# A minibinder for a clostridial sigma-70 factor

The starting design is a helical, 92-residue minibinder that rests its first and third helices against its target, an RNA polymerase sigma-70 factor from Clostridia.

Target sequence: MIAMYMSFIDSEDDREKFEIIYHEYRKRMVSVAYSILHNSEDAEDAVHETFIRIAKNMKAIDDPRSKKTSAYVITAAKNNAINLFNKNKRACEHIFTGDIGNLTDERFFEKMSLTESYKEIVNAVELLNETYRDVMYYHFVCDMKIKDIADLLGEKPSAVQQKLIRGKKKLLEILDDDLRD

Starting binder sequence: SREERLIRMFGRLAESKEKQIETIRELIPYQDEEDADLLREFVEEFEEEFAELREALREASPENFEEVVKEARDLLTRFFINYNALMQRLLR

Predicted structure:
Amino acid sequence: MIAMYMSFIDSEDDREKFEIIYHEYRKRMVSVAYSILHNSEDAEDAVHETFIRIAKNMKAIDDPRSKKTSAYVITAAKNNAINLFNKNKRACEHIFTGDIGNLTDERFFEKMSLTESYKEIVNAVELLNETYRDVMYYHFVCDMKIKDIADLLGEKPSAVQQKLIRGKKKLLEILDDDLRD
Amino acid sequence: SREERLIRMFGRLAESKEKQIETIRELIPYQDEEDADLLREFVEEFEEEFAELREALREASPENFEEVVKEARDLLTRFFINYNALMQRLLR
Repeated sequence: MIAMYMSFIDSEDDREKFEIIYHEYRKRMVSVAYSILHNSEDAEDAVHETFIRIAKNMKAIDDPRSKKTSAYVITAAKNNAINLFNKNKRACEHIFTGDIGNLTDERFFEKMSLTESYKEIVNAVELLNETYRDVMYYHFVCDMKIKDIADLLGEKPSAVQQKLIRGKKKLLEILDDDLRD
Repeated sequence: SREERLIRMFGRLAESKEKQIETIRELIPYQDEEDADLLREFVEEFEEEFAELREALREASPENFEEVVKEARDLLTRFFINYNALMQRLLR
């Protein structure tokens, strides 16, 4: 809701600039955030936080339509999405400790950002060993949380998390073994 | 039961996807003609399909439960592919 962001802006000139920024960039900001987070609720949260930060720093914006402003706004959305991604990863680590999981998540994120065909991702999930297939499907394709997958499959959350860590690694191996790799 | 948990879960997933569809609908006025048409087609198709899924979930019985799960997974998979392709296009 744009009105809430306006409450952080004292100057009428800056409110006009913010309105332009909101309408010009919101779509691209959501798209960038989603490309990192692969979760629409998290992407909207990252964009929401980004607009709060922009509204609080309108002095940094001279021309709301310039390439400089476009780069600033899109970079801010990307950085907040990365911060949220890392926050979610650290929360996962508190449940399941493992440095290899962290490296796999970073490589998984990078590969997913480069993949242009979401059909290819679905196909790769279907090629996974049955041990990982359903957990990976429900988590990445359906956006299910680990707790809900655990309840659904009759498994402990720790077992589901371990399957996700190993399944991500296996998925990356399939995607890296694509014909061009 | 496991079946009741699955039905509730697919119901929650359908609600989440319907919220994503509404977000897409809100973007339509801000797109050029070509992108607006793509967003309208997306919204029209998936809004109808998730409404049908929610009805199928309400009417689910032990006799047709597996078919309802298969329909839910098929819809969620097609939504995933199409939603992400649309978002990636809008990023360009």

From binder helix 1, L6, M9 and L13 cover a patch formed by target C142, M144, D148 and L152. From helix 3, R73, L76, T77, F80, I81 and N84 line a surface that includes target Y118, V122, Y137 and V141. All structures and outcomes here are computed predictions rather than measurements.

## Design 1: L76->R

Predicted binding by the L76->R variant falls far behind that of the starting design. In helix 3, the leucine lies against target C142, whereas with arginine the binder cannot be placed reliably. A long, charged side chain probably suits this largely nonpolar spot poorly.

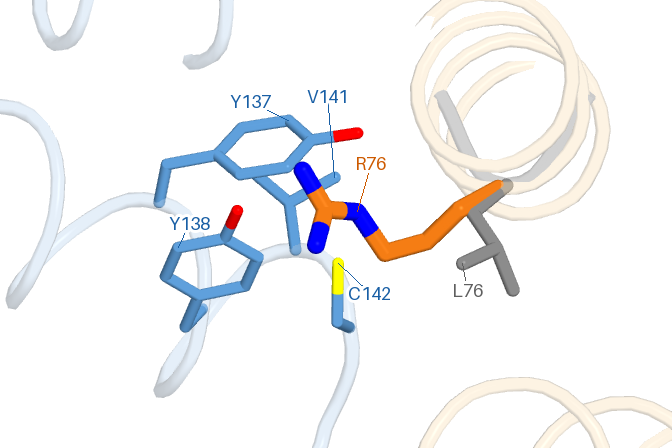
L76->R laid onto the earlier pose, with the old side chain gray, the new one orange, and target Y137, Y138, V141 and C142 blue. Dashes in these pictures mark polar contacts in a single prediction; the text goes by what most predictions agree on, which may be fewer bonds.

## Design 2: I81->Y

Introduced into helix 3, I81->Y weakens predicted affinity. The tyrosine keeps isoleucine's contacts with target K119 and V122 and also reaches Y118, while the binder moves and its K17 hydrogen-bonds to the backbone of target C142. Accommodating the larger ring may cost more than these additions return.

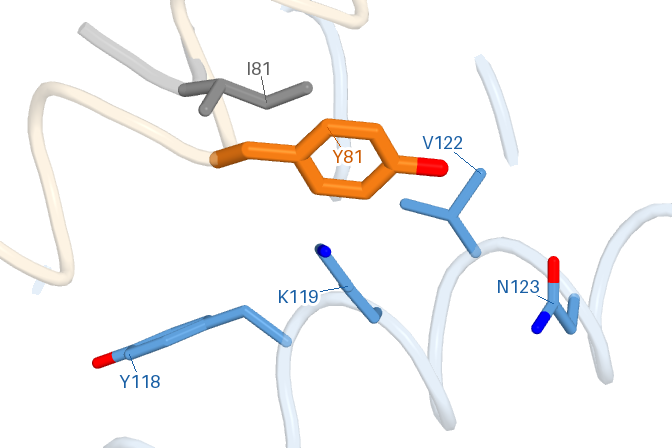
I81->Y beside target Y118, K119, V122 and N123.

## Design 3: Q31->K

With the starting design still the baseline, Q31->K leaves modelled affinity about level. This loop position, previously without a steady partner, hydrogen-bonds to target S31, and a repositioning brings binder T23 against target Y34. The new bond may merely replace one to water. The change is not kept.

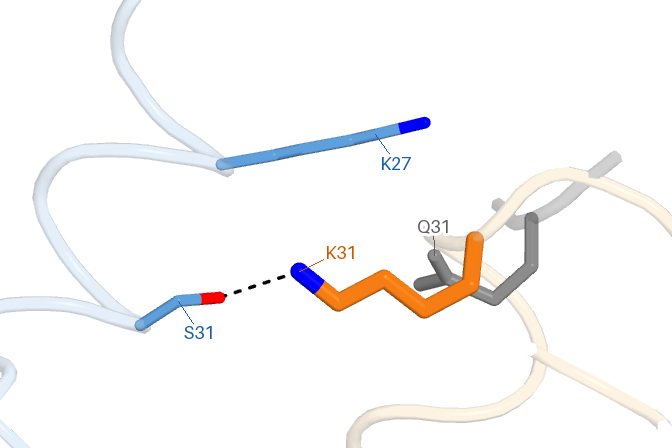
Q31->K near target K27 and S31.

## Design 4: T23->D

Within helix 1, T23->D increases predicted affinity. The threonine has no lasting contact, but the aspartate meets target S35. The binder also resettles, bringing its E26 and L27 to target K78 and its Y30 to target T75, so the benefit may come from the new placement as a whole. This becomes the best design so far.

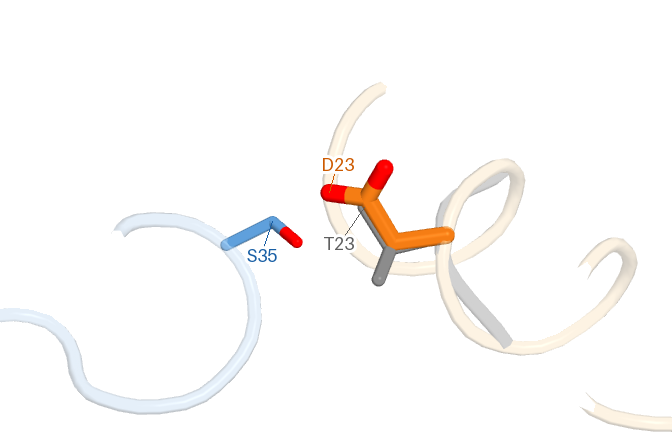
T23->D beside target S35, with the old binder laid onto the new pose.

## Design 5: Q20->Y

Computed binding by the Q20->Y variant trails that of the best design so far. Neither residue at this helix 1 position engages the target steadily, so the effect seems indirect: the binder moves, and its E26, L27 and Y30 lose their hold on target K78 and T75.

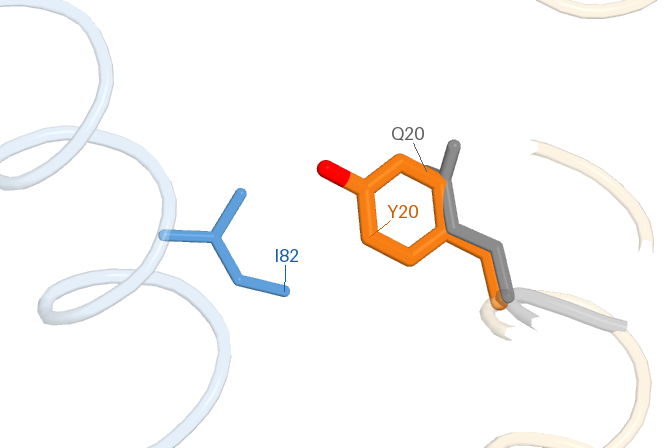
Q20->Y near target I82, with the old binder laid onto the new pose.

## Design 6: N84->D

Placed in helix 3, N84->D severely compromises predicted affinity. The asparagine rests on target Y118, and the aspartate variant has no dependable bound arrangement. Because the two side chains are nearly the same shape, the likely cause is the negative charge or the loss of the amide beside the ring.

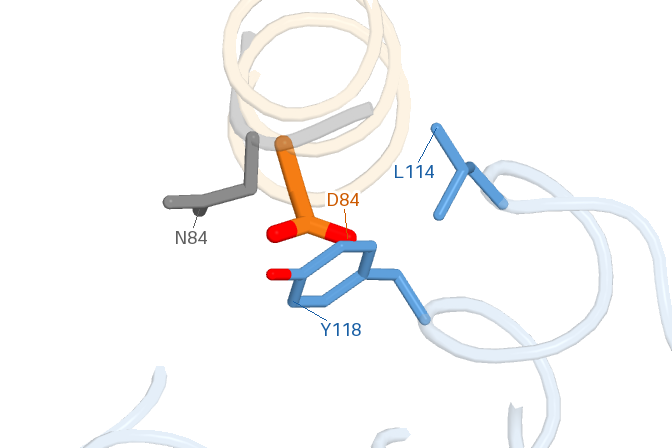
N84->D laid onto the earlier pose, with target L114 and Y118.

## Design 7: L91->S

Against the best design so far, L91->S keeps expected affinity near baseline. In that design the leucine, at the end of helix 3, contacts target I82 and N86. Serine only grazes target S35, and binder E26, Y30 and M87 lose contacts as the complex rearranges. These outlying interactions appear dispensable here, though the change is not carried forward.

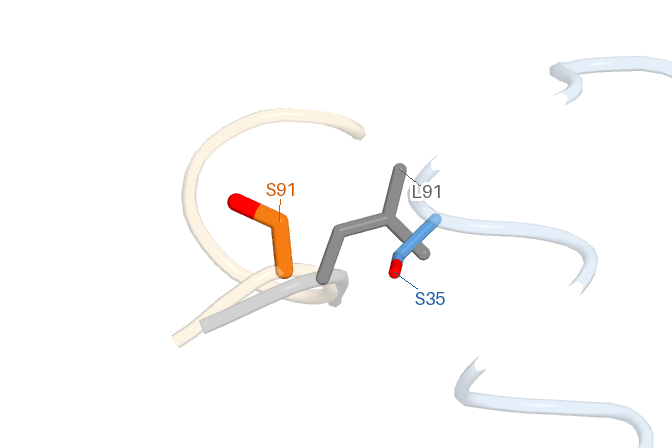
L91->S near target S35, with the old binder laid onto the new pose.

## Design 8: F80->L

Within helix 3, F80->L sharply decreases predicted affinity. The phenylalanine nestles among target Y118, V122 and V141, and with leucine no convincing complex emerges. Hydrophobicity alone seems insufficient, as the site probably needs the ring's reach and flat face.

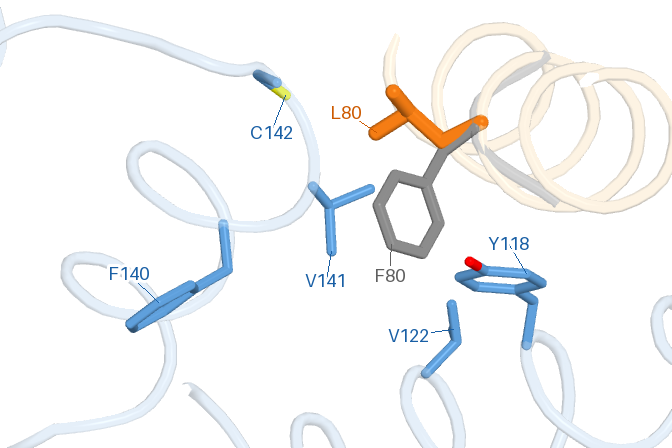
F80->L laid onto the earlier pose, among target Y118, V122, F140, V141 and C142.

## Design 9: T77->V

Modelled binding by the T77->V variant lags far behind the best design so far. This helix 3 threonine touches target V122 and hydrogen-bonds to target Y137, while the valine variant's placement is uncertain. Valine is similar in size but has a methyl in place of the hydroxyl, which points to the hydrogen bond as the important loss.

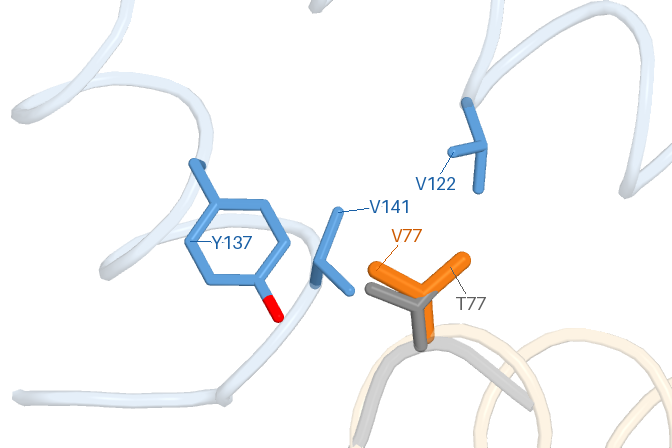
T77->V laid onto the earlier pose, with target V122, Y137 and V141.

## Design 10: F10->L + F80->M

Introduced together, F10->L + F80->M give a much poorer predicted affinity. Binder F10, in helix 1, leans on target Y138, and binder F80 on target Y118, V122 and V141. Without these rings, no reliable binding mode is found. Design 8 makes position 80 a suspect, but neither change is isolated here.

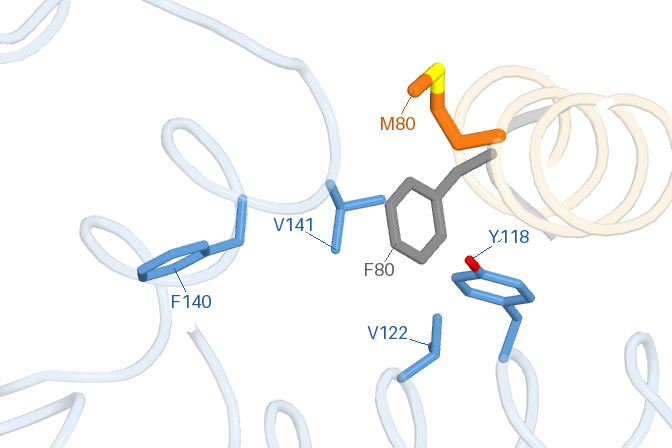
F80->M laid onto the earlier pose, among target Y118, V122, F140 and V141.

## Design 11: K17->L + D23->T

Relative to the best design so far, K17->L + D23->T greatly lowers computed affinity. In helix 1, K17 brushes target C142 and D143, and D23 meets target S35; the variant's contacts cannot be assigned. Reverting position 23 undoes an earlier gain, and leucine may forfeit an attraction to target D143, but their shares cannot be separated.

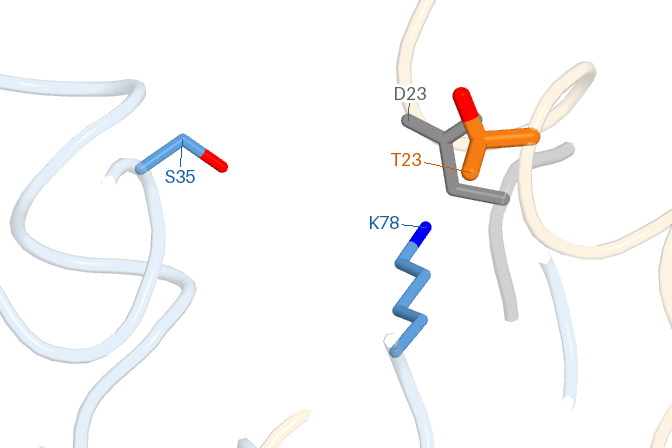
D23->T with target S35 and K78.

## Design 12: L76->F

Within helix 3, L76->F increases expected affinity. Like leucine, phenylalanine contacts target C142, and it plausibly fills the spot better without arginine's charge. As the binder readjusts, its F80 reaches target I121, and its D23 leaves target S35 for Y34 and a hydrogen bond to S40. Binder E26 and L27 release target K78. The change is kept alongside T23->D.

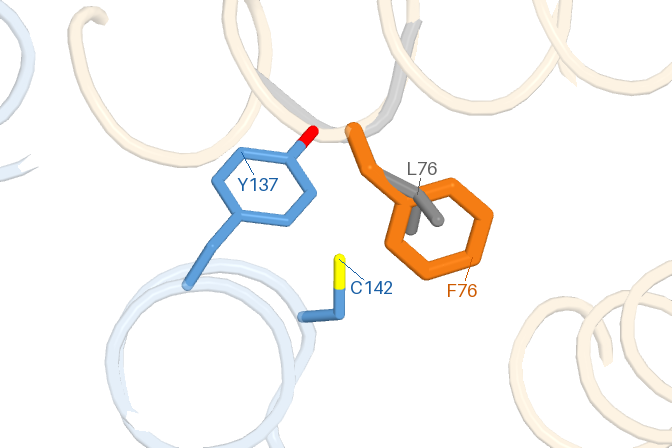
L76->F beside target Y137 and C142, with the old binder laid onto the new pose.

## Design 13: T77->V

With binder F76 in place, predicted binding by the T77->V variant falls far short of the best design so far. This time the complex can be read: valine still touches target V122 but makes no hydrogen bond to Y137. Binder Q88 also loses its bond to the backbone of target S113. This strengthens the inference that the hydroxyl matters.

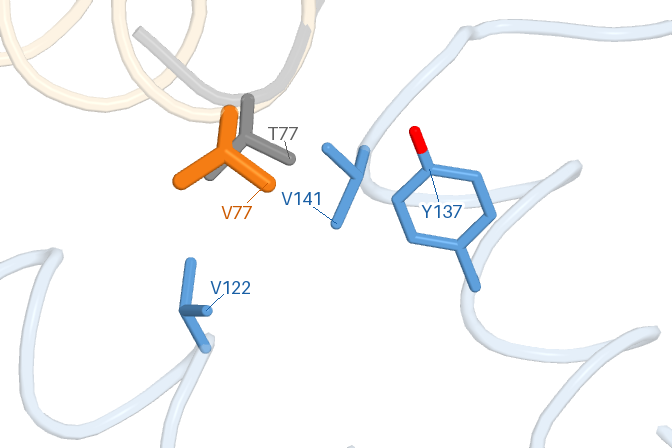
T77->V beside target V122, Y137 and V141.

## Design 14: I81->E

Introduced into helix 3, I81->E compromises modelled affinity. Glutamate stays against target K119 and gains Y118 but gives up V122, and binder Q88 loses its bond to target S113. An opposite charge beside the lysine apparently cannot replace isoleucine's compact, nonpolar fit.

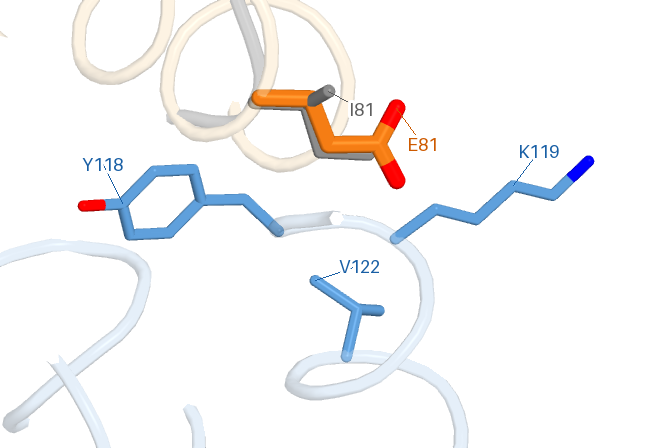
I81->E beside target Y118, K119 and V122.

## Design 15: I24->L + L91->G

With the best design so far as the baseline, I24->L + L91->G raises predicted affinity. In helix 1, the isoleucine only skims target Y34, whereas leucine lies against it and hydrogen-bonds to it through the binder backbone. Neighbouring binder D23 trades packing against target Y34 for closer engagement of N39 and S40.

At position 91, glycine gives up leucine's contact with target I36 and just brushes V32 and S35. The contacts suggest that the gain arises in helix 1, but neither change is tested alone. Both are kept.

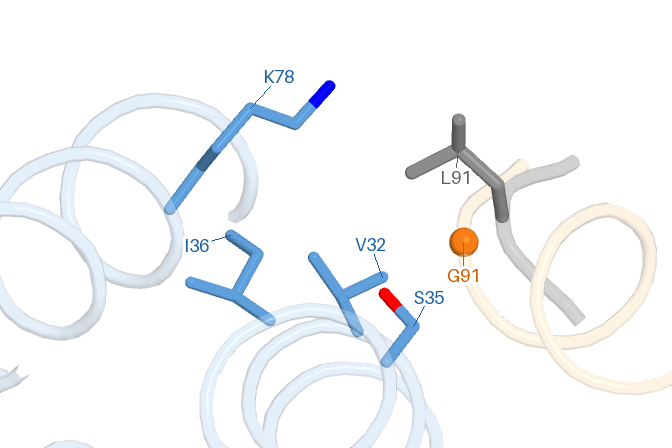
L91->G with target V32, S35, I36 and K78.

## The resulting binder

Design 15 is the best overall. It carries T23->D + I24->L + L76->F + L91->G and is predicted to bind far better than the starting design.

Final binder sequence: SREERLIRMFGRLAESKEKQIEDLRELIPYQDEEDADLLREFVEEFEEEFAELREALREASPENFEEVVKEARDLFTRFFINYNALMQRLGR

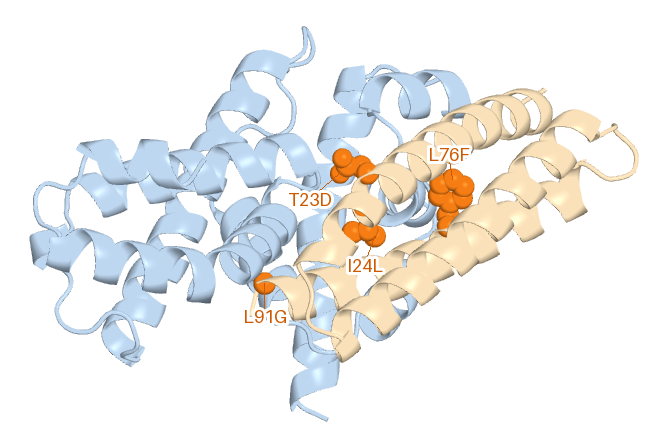
The whole final complex, with the target pale blue, the binder pale orange, and side chains that differ from the start as orange spheres.

## What this target wants

The predictions favor an interface anchored by binder helix 3. They prefer phenylalanine at 76 against target C142, a threonine hydroxyl at 77 for target Y137, and phenylalanine at 80 among target Y118, I121, V122, F140 and V141. Compact, nonpolar isoleucine suits position 81 beside target K119 and V122, and neutral asparagine suits 84 against target Y118.

Helix 1 extends the interface, with aspartate at 23 engaging target S40 and leucine at 24, tried only together with glycine at 91, meeting target Y34. Binder positions 31 and 91 appear tolerant.

The predictions argue against arginine at 76, aspartate at 84, and tyrosine or glutamate at 81. They also warn against seemingly conservative changes that remove the hydroxyl at 77 or the ring at 80.